Reading an antibody interface on an ArsR-related protein

A tyrosine at the end of a helix, with a glutamate close by on either side, marks this site on a transcription regulator ArsR related protein from Thermoplasma. Our binder is an antibody Fv, numbered sequentially along each chain. Every structure and outcome here is a computed prediction, and none comes from an experiment.

The target: MSHYISIMESSCKVIKLRSPDLSDYEDREKIVESLASKVRLAILDLMVEYGEVCTCELVPALGLSQPTITIHLSKLYEAGIIEKREVKKFTFYHINPRYSGIVESVLRLR

The starting design: VH: EVQLQESGTELVKPGASVKISCKASGYTLTISYIHWVKQRPEQGLEWIGYIKTYDGKTKYNEKFKVKATLTADQSSSTAYMQLNSLTSEDSAVYFCKREGYSPEQGEYWGQGTTLTVSS VL: DIELTQSPSSLSASLGGKVTITCKASQDIGNNLGWYQHKPGKGPRLLIHYAEVLQPGIPSRFRGSGSGRDYSFSISNLEGGDIATYYCLQRSNGYTFGGGTKLEIK

Folding the sequences together gives this model.
């Protein structure tokens, strides 16, 4: 609490809003942060086109190294935006249908 | 449930144009690649092109680049294919298709639109 | 545009038998090849993508293999429900179907 209360009362109202619990927003923050990359948006757009994709397809499609692609997939996966399935020796990734709405909304942005 | 509903059977004269529709239902938002496929019994399946419904960008099979024009109306969740300067070679069944998001959803296909071009 | 040459155009086989269909691309397509089953009155059904990866719910008697330009598809233990036309599809650059293979079971 600062001594500014009386000064601020002369220039603006002291209005008390409820104090939000910021921890309520941690999961949403991680989801939004996972989408804040042109590379990850391009990866998601490829999943919209092809359904599911593997790292071996993404490397030549994006012209990025496999370690770089793996980091981007990891960020999307840890946020829950994408799911994976393992078939034989391949790992395929696809959009988690639960989050298809936010993915669609972000890809629609202009 | 997601469904793609195509316009019904069309009988048209040579030289005319036709516009086939593909309406998504069970889903109010369609960010997708809508593909169009031509089917003839002796020629099999041919990919015509796709449209990205969220920005209107298209990619065409070079064979159909003059023949077909793809458009979409996001507000009605409907994609369209216009076929121009119709000939008997355009008589076919035309399918629209989109990918599902997961392997379990697979692909969604329209029921097909039969186009007959005859004098 | 990438061309796909699918062979043979038709097959006849016995119940319980095995058939093999091939698909040759005009250039390297990096295993971006799918196999479709198409029955009259229905839309095509994707069986295999990425040359060898089965879609969920597809029995393992359907099999794909190959790489580069040369791809194969086989059906073992043929059943009456396998009567269909089968197509390969590439999606490496654009989308191209093979010419199709009609399968009859005698």
């Amino acid at each position: 609490m600062s001594h500014y209360i009386s000064i601020m009362e002369s220039s603006c109202k002291v209005i008390k809003l409820r104090s939000p619990d910021l921890s309520d927003y941690e999961d949403r923050e991680k989801i939004v942060e996972s989408l804040a990359s042109k590379v990850r948006l391009a990866i998601l757009d490829l999943m919209v086109e092809y359904g599911e994709v593997c790292t071996c397809e993404l490397v030549p499609a994006l012209g990025l190294s496999q370690p770089t692609i793996t980091i981007h997939l990891s960020k999307l996966y840890e946020a829950g935006i994408i799911e994976k399935r393992e078939v034989k020796k391949f790992t395929f990734y696809h959009i988690n249908p639960r989050y298809s709405g936010i993915v669609e909304s972000v890809l629609r942005l202009r | 449930e997601v469904q793609l509903q195509e316009s019904g059977t069309e009988l048209v004269k040579p030289g005319a144009s036709v516009k086939i529709s593909c309406k998504a239902s069970g889903y109010t938002l369609t960010i997708s690649y809508i593909h169009w496929v031509k089917q003839r019994p002796e020629q099999g399946l041919e990919w015509i092109g796709y449209i990205k419904t969220y920005d209107g960008k298209t990619k065409y099979n070079e064979k159909f680049k003059v023949k077909a024009t793809l458009t979409a109306d996001q507000s009605s969740s409907t994609a369209y294919m216009q076929l121009n300067s119709l000939t008997s070679e355009d008589s076919a069944v035309y399918f629209c298709k989109r990918e599902g998001y997961s392997p379990e959803q697979g692909e969604y296909w329209g029921q097909g639109t039969t186009l007959t071009v005859s004098s | 545009d990438i061309e796909l040459t699918q062979s043979p155009s038709s097959l006849s086989a016995s119940l319980g038998g095995k058939v093999t269909i091939t698909c040759k691309a005009s250039q390297d397509i990096g295993n971006n090849l799918g196999w479709y089953q198409h029955k009259p009155g229905k839309g095509p059904r994707l069986l295999i993508h990425y040359a060898e990866v089965l879609q969920p719910g597809i029995p393992s008697r359907f099999r794909g293999s190959g790489s580069g330009r040369d791809y194969s598809f086989s059906i073992s233990n043929l059943e009456g429900g396998d009567i269909a036309t089968y197509y390969c599809l590439q999606r490496s650059n654009g989308y191209t179907f093979g010419g199709g293979t009609k399968l009859e079971i005698k």

Each mutant is made from the parent, the best design so far, and judged against it.

1. Heavy-chain Ser32 grazes target Val48, while light-chain His49 hydrogen-bonds to target Glu52 and rests on Phe92. Do heavy-chain p.Ser32Trp and light-chain p.His49Tyr weaken or strengthen the predicted association? They weaken it. The tryptophan reaches target Glu104; the tyrosine bonds to target Glu52 and Arg85 but leaves Phe92. Neighbouring contacts also disappear, so the larger rings may crowd the interface.

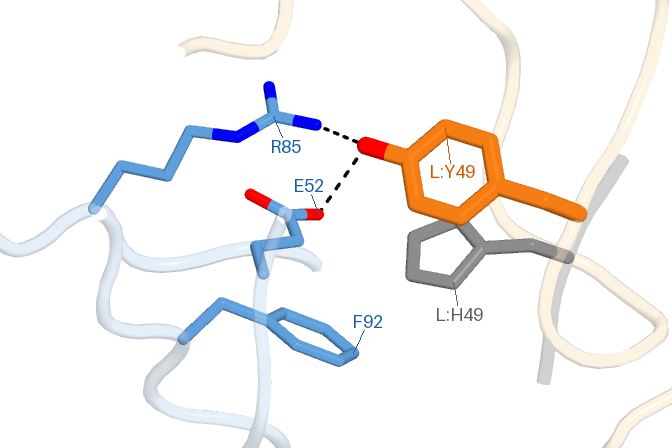
Light-chain p.His49Tyr beside target Glu52, Arg85 and Phe92, with the old side chain gray, the new one orange and target residues blue. Each close-up shows one of several predicted models, with close polar atoms joined by dashes; the text goes by what most predictions agree on, which may be fewer bonds.

2. Heavy-chain Lys52 forms a salt bridge with target Asp45, and heavy-chain Pro103 nestles against target Glu52, Arg85 and His94. How do p.Lys52Asn and p.Pro103Asn look for binding? Very poor: predicted binding deteriorates sharply. The complex cannot be modelled reliably, so there are no new contacts to read. Losing the charge, the rigid proline ring or both could be responsible.

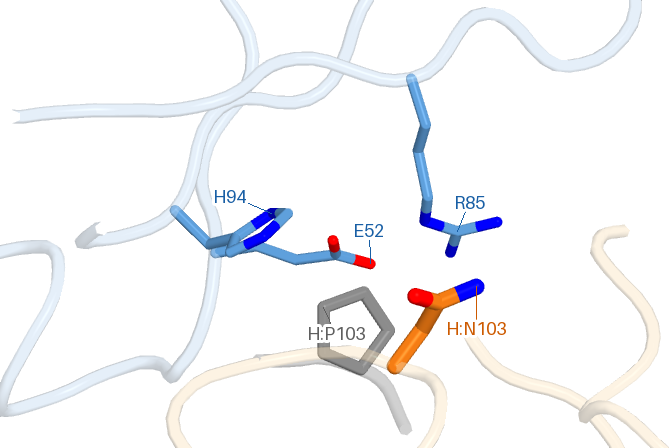
Heavy-chain p.Pro103Asn with target Glu52, Arg85 and His94.

3. Heavy-chain Ser32 skims target Val48, and light-chain Val53 lies on target Val87, Phe90 and Phe92. Would heavy-chain p.Ser32Ala with light-chain p.Val53Ile compromise the hold on the target? Unlikely; the predicted hold stays about the same, and we keep the parent. Both new residues keep their predecessors' partners, as suits such conservative substitutions.

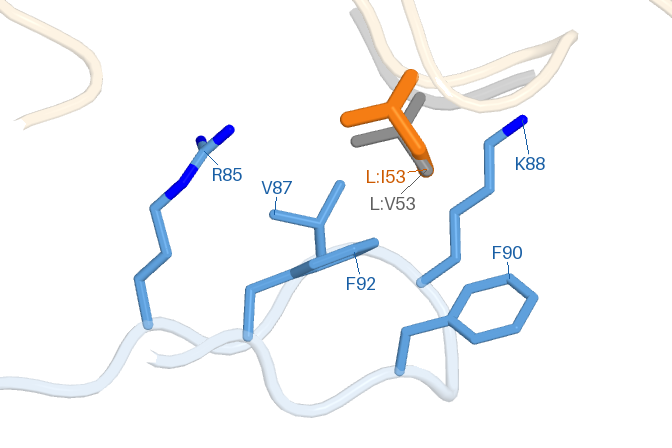
Light-chain p.Val53Ile with target Val87, Phe90 and Phe92.

4. Heavy-chain Glu99 leans on target Tyr50. Would p.Glu99Ala disrupt binding? No, it enhances predicted binding, and this mutant becomes the parent. Alanine still meets target Tyr50, which light-chain Tyr95 now touches too, although light-chain Arg91 loses a hydrogen bond to its backbone. Removing a negative charge near the target's acidic Glu49 and Glu52 plausibly helps.

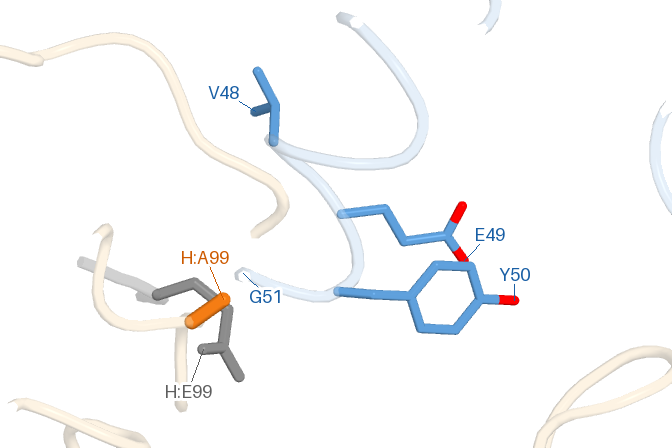
Heavy-chain p.Glu99Ala with target Glu49, Tyr50 and Gly51.

5. In this parent, light-chain Arg91 lies against target Tyr50, hydrogen-bonds to it through its own backbone, and forms a salt bridge with target Glu57. Would p.Arg91Val make the binder better? Probably not; the prediction is worse. Valine still touches target Tyr50, but the hydrogen bond and salt bridge are gone. This acidic spot seems to want a long, positive partner.

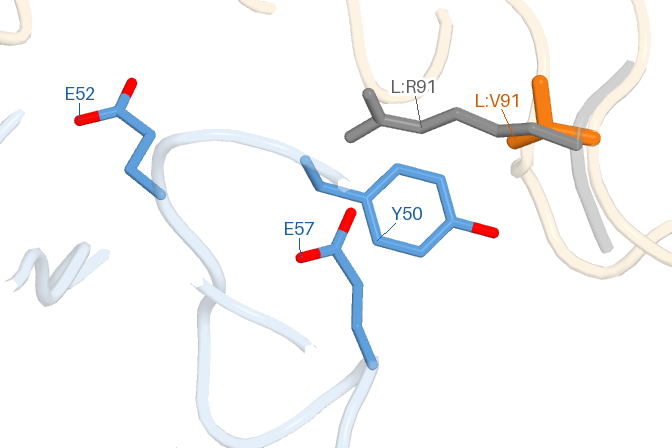
Light-chain p.Arg91Val with target Tyr50, Glu52 and Glu57.

6. Heavy-chain Tyr54 hydrogen-bonds to target Asp45 and also contacts Val48, Leu107 and Arg108. Does p.Tyr54Phe weaken or strengthen the modelled association? It does neither, and the parent stays. The ring leaves target Asp45 and Val48 to lie on Glu104, Leu107 and Arg108. The hydroxyl appears dispensable, perhaps because ring packing makes up for it.

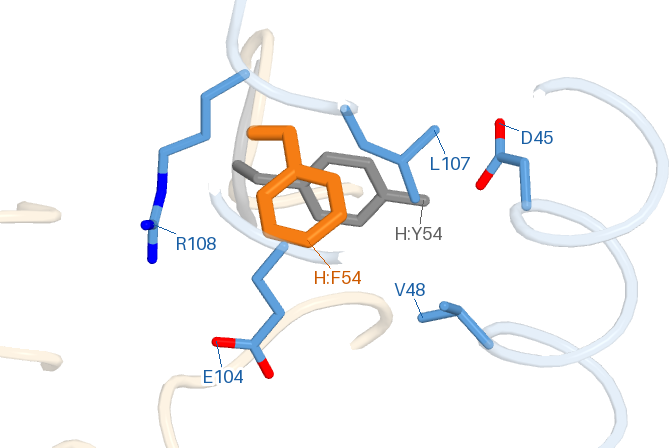
Heavy-chain p.Tyr54Phe with target Asp45, Glu104, Leu107 and Arg108.

7. Heavy-chain Ile31 sits against target Val48, Glu104 and Leu107, and heavy-chain Lys52 pairs with target Asp45. How do p.Ile31Val and p.Lys52Asp look for binding? Very poor, with a large predicted loss. Valine touches target Glu104 and Arg108 but neither hydrophobic partner, and the new aspartate faces target Asp45. Attraction turned to repulsion is a likely contributor, though the substitutions are not separated.

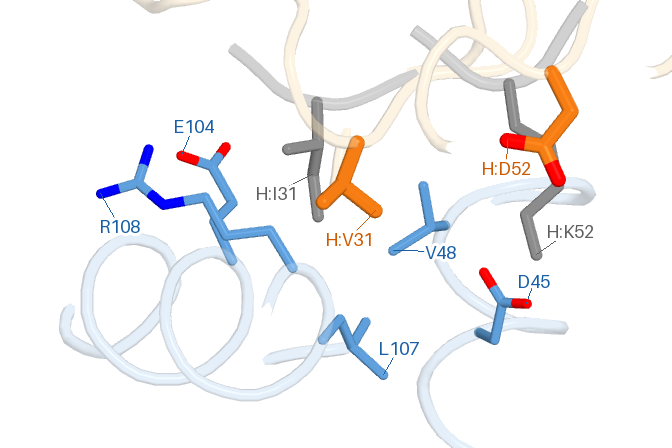
Heavy-chain p.Ile31Val and p.Lys52Asp with target Asp45, Val48, Glu104 and Leu107.

8. Heavy-chain Ala99 meets target Tyr50. Light-chain Glu52 holds target Lys88 by a salt bridge and a backbone hydrogen bond, and touches Phe90. Would heavy-chain p.Ala99Leu with light-chain p.Glu52Asp compromise the hold? Yes, severely, by the prediction. Leucine keeps the contact with target Tyr50, but aspartate only brushes target Lys88. The right charge may be useless without enough reach, and leucine's bulk could add to the cost.

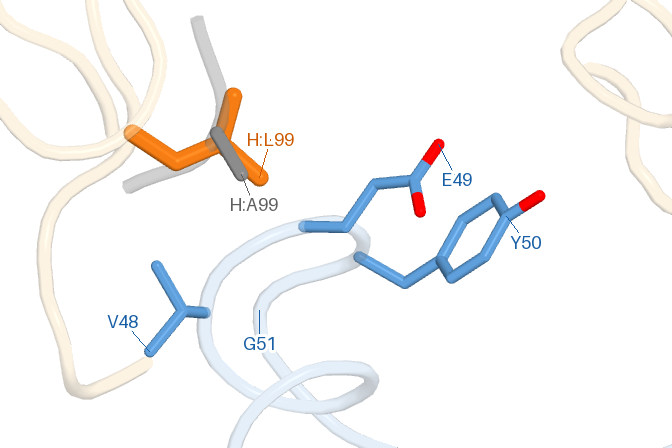
Heavy-chain p.Ala99Leu with target Glu49, Tyr50 and Gly51.

9. Heavy-chain Gly100 has only a glancing contact with target Gly51. Would p.Gly100Gln disrupt binding? Yes, predicted binding is badly disrupted. Glutamine presses on target Gly51 and gains a backbone-to-backbone hydrogen bond, yet light-chain His49 and Tyr50 lose contacts with the target's Phe92, Cys54 and Phe90. A side chain here may wedge the surfaces apart, or the loop may need glycine's flexibility.

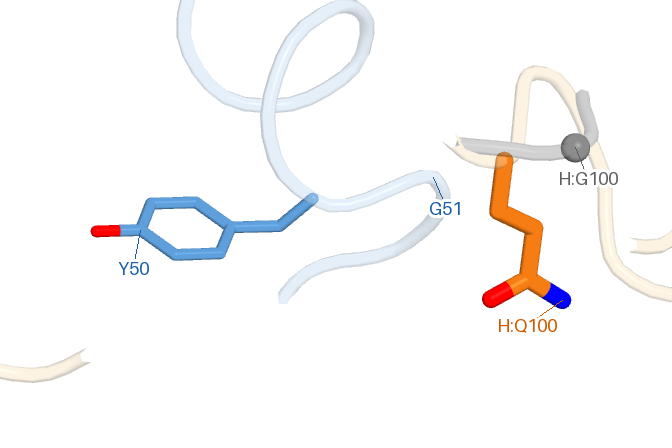
Heavy-chain p.Gly100Gln with target Tyr50 and Gly51.

10. Heavy-chain Ser32 hardly reaches target Val48. Would p.Ser32Met make the binder better? Probably not; it is predicted to be worse. Methionine makes no more contact than serine, and heavy-chain Tyr54 slips off target Val48. The extra length may disturb neighbours without finding a pocket.

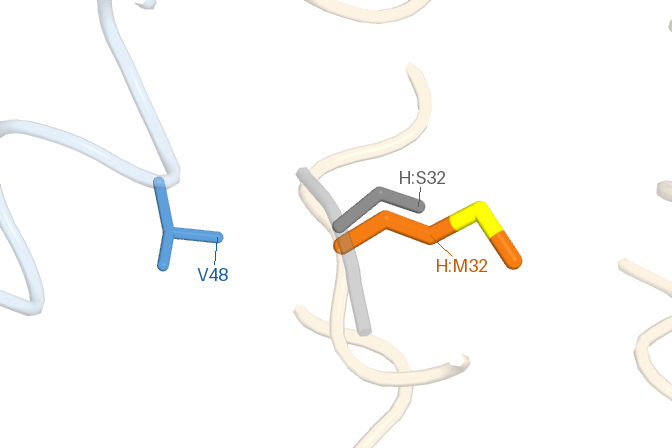
Heavy-chain p.Ser32Met with target Val48.

11. Heavy-chain Tyr33 hydrogen-bonds to target Asp45 and spreads across Val48 and Glu49. Does p.Tyr33Ile weaken or strengthen the predicted association? It weakens it. Isoleucine retains target Val48 and Glu49 but loses Asp45, and light-chain Tyr95 parts from target Tyr50. Both the ring's reach and its hydroxyl probably serve this partly acidic helix.

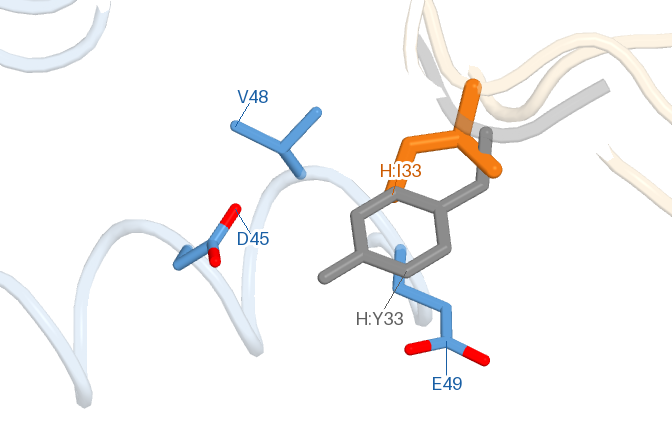
Heavy-chain p.Tyr33Ile with target Asp45, Val48 and Glu49.

12. In the parent, heavy-chain Ser102 just brushes target His94, and light-chain Val53 covers target Val87, Phe90 and Phe92. How does heavy-chain p.Ser102Thr with light-chain p.Val53Ile look? Promising: predicted binding improves, and both go into the new parent. Threonine settles against target His94 and Pro97, heavy-chain Tyr101 also reaches Pro97, and isoleucine keeps valine's partners. The added carbons may make a snugger fit, though neither substitution is tested alone.

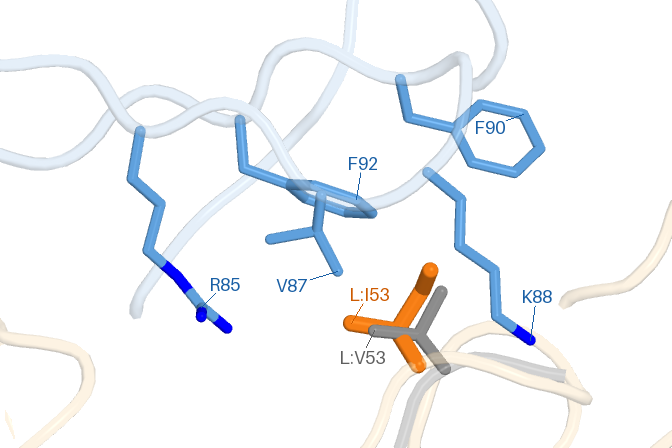
Light-chain p.Val53Ile with target Val87, Phe90 and Phe92.

13. Heavy-chain Ile31 now touches target Val48, Glu104, Leu107 and Arg108, while heavy-chain Pro103 meets target Glu52, Arg85 and His94. Would p.Ile31Leu with p.Pro103Gly compromise the hold? Yes, the modelled hold loosens. Leucine trades target Leu107 and Arg108 for Ser100 and Val103, and heavy-chain Leu29 and Thr30 lose contacts. Glycine offers only a backbone hydrogen bond to target Glu52. Altered branching, a floppier loop or both may be to blame.

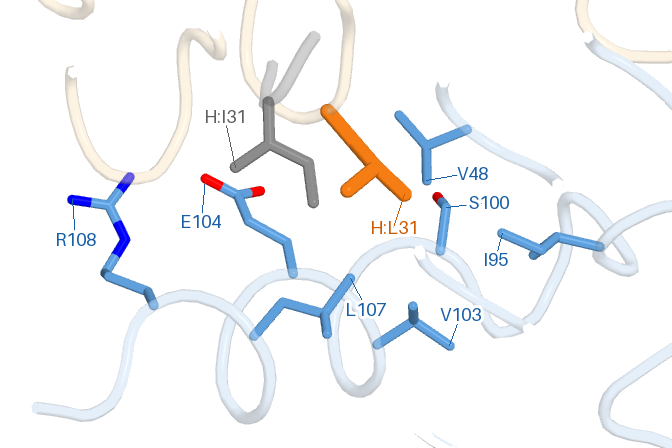
Heavy-chain p.Ile31Leu with target Val48, Ser100, Val103, Glu104 and Leu107.

14. Heavy-chain Gly100 grazes target Gly51, and light-chain Tyr50 spans target Cys54, Glu57, Phe90 and Phe92. Would heavy-chain p.Gly100Leu with light-chain p.Tyr50Asn disrupt binding? Yes, predicted binding falls steeply. Leucine adds no contact. Asparagine hydrogen-bonds to target Glu57 and keeps Phe92 but abandons Cys54 and Phe90, and light-chain Arg91 loses its salt bridge. The missing ring probably matters, but replacing this glycine is costly even alone, as mutant 9 shows.

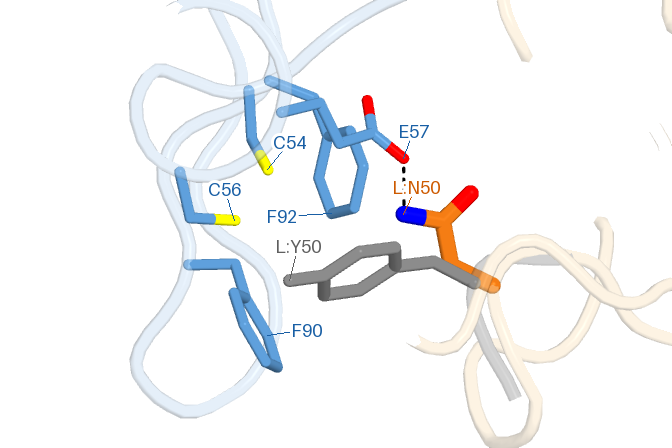
Light-chain p.Tyr50Asn with target Cys54, Glu57, Phe90 and Phe92.

15. Heavy-chain Tyr54 hydrogen-bonds to target Asp45 and touches Val48 and Leu107; heavy-chain Tyr101 rests on target Pro97 and Ser100. Would p.Tyr54Phe with p.Tyr101Glu make the binder better? Probably, yes: predicted binding improves, and both are carried forward. Phenylalanine lies against target Asp45 and Leu107, while glutamate only skims target His94 and Ile95. Since p.Tyr54Phe alone is neutral in an earlier parent, the glutamate or the combination may be responsible. The contacts do not explain the gain.

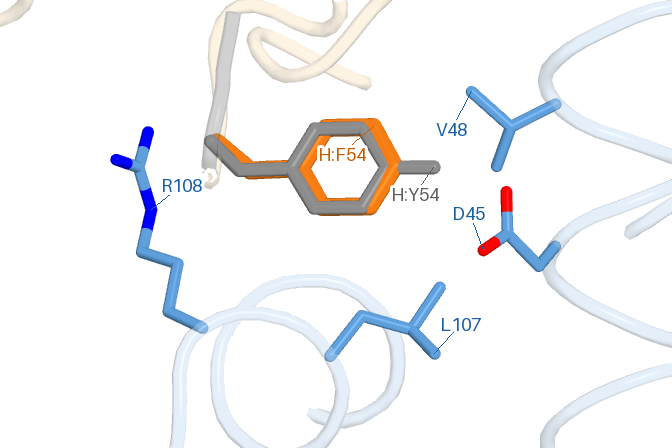
Heavy-chain p.Tyr54Phe with target Asp45, Val48 and Leu107.

16. Heavy-chain Thr30 hydrogen-bonds to target Glu104 and Arg108, and light-chain Tyr50 covers target Cys54, Glu57, Phe90 and Phe92. Do heavy-chain p.Thr30Tyr and light-chain p.Tyr50Glu weaken or strengthen the predicted association? They weaken it greatly. The new tyrosine keeps only a backbone bond to target Glu104. The glutamate loses target Cys54 and Phe90 and sits beside Glu57, like charge against like. Either change could account for the loss.

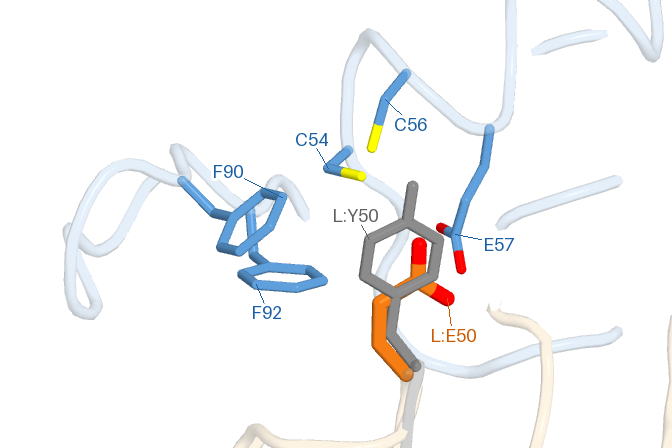
Light-chain p.Tyr50Glu with target Cys54, Glu57, Phe90 and Phe92.

17. Heavy-chain Pro103 fits against target Glu52, Arg85 and His94, while light-chain Glu52 pairs with target Lys88 and touches Phe90. How does heavy-chain p.Pro103Tyr with light-chain p.Glu52Leu look? Poor; predicted binding deteriorates. Tyrosine retains only target Arg85. Leucine keeps target Phe90 and the backbone bond to Lys88 but cannot form the salt bridge. Heavy-chain Thr30 also loses hydrogen bonds, suggesting that the binder shifts as a whole.

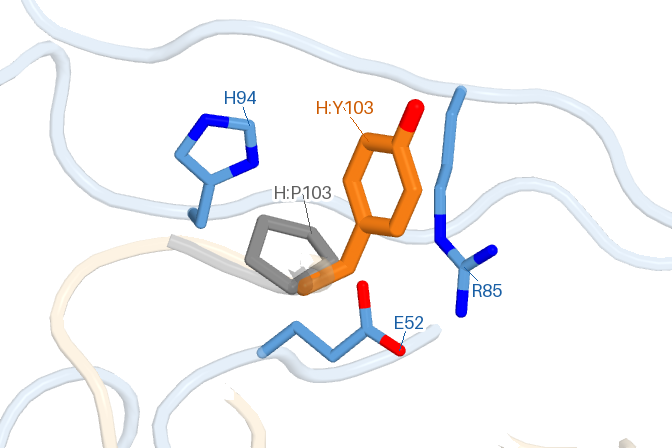
Heavy-chain p.Pro103Tyr with target Glu52, Arg85 and His94.

18. Heavy-chain Ser32 still makes only faint contact with target Val48. Would p.Ser32Phe compromise the hold? Yes, the predicted hold is far weaker. The ring gains no real contact, and heavy-chain Ile31 comes away from target Val48. With alanine tolerated and methionine and tryptophan appearing in poorer mutants, this position seems to have room only for something small.

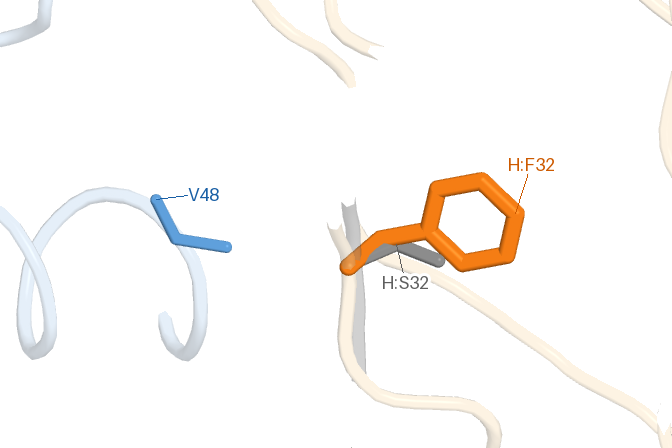
Heavy-chain p.Ser32Phe with target Val48.

The best design is mutant 15, with a confidently modelled interface and far better predicted binding than the start. It carries heavy-chain p.Tyr54Phe, p.Glu99Ala, p.Tyr101Glu and p.Ser102Thr, and light-chain p.Val53Ile.

Its sequence: VH: EVQLQESGTELVKPGASVKISCKASGYTLTISYIHWVKQRPEQGLEWIGYIKTFDGKTKYNEKFKVKATLTADQSSSTAYMQLNSLTSEDSAVYFCKRAGETPEQGEYWGQGTTLTVSS VL: DIELTQSPSSLSASLGGKVTITCKASQDIGNNLGWYQHKPGKGPRLLIHYAEILQPGIPSRFRGSGSGRDYSFSISNLEGGDIATYYCLQRSNGYTFGGGTKLEIK

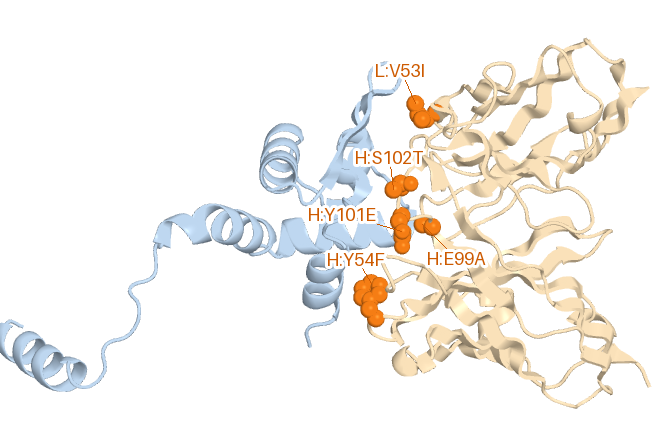
The whole final complex, with the target pale blue, the binder pale orange and side chains that differ from the start as orange spheres.

So what does this target want? The predictions favor charged partners with enough reach: heavy-chain Lys52 for target Asp45, light-chain Arg91 for target Glu57, and light-chain Glu52 for target Lys88. They favor tyrosine at heavy-chain 33, against the helix bearing Asp45, and an aromatic ring at heavy-chain 54, with or without a hydroxyl. The target's Val87, Phe90 and Phe92 patch suits light-chain Tyr50 and a branched hydrophobe at light-chain 53. Heavy-chain Thr30 and Ile31 serve the helix bearing target Glu104, while heavy-chain Thr102 and Pro103 fit around target His94. Of these preferences, only those at heavy-chain 33 and 54 and light-chain 91 rest on single substitutions.

The predictions also favor staying small in the heavy chain, with serine or alanine at 32, alanine at 99 and glycine at 100. They argue against bulk at those positions, against acids facing target Asp45 or Glu57, and against buying a new hydrogen bond at the price of the packing around it.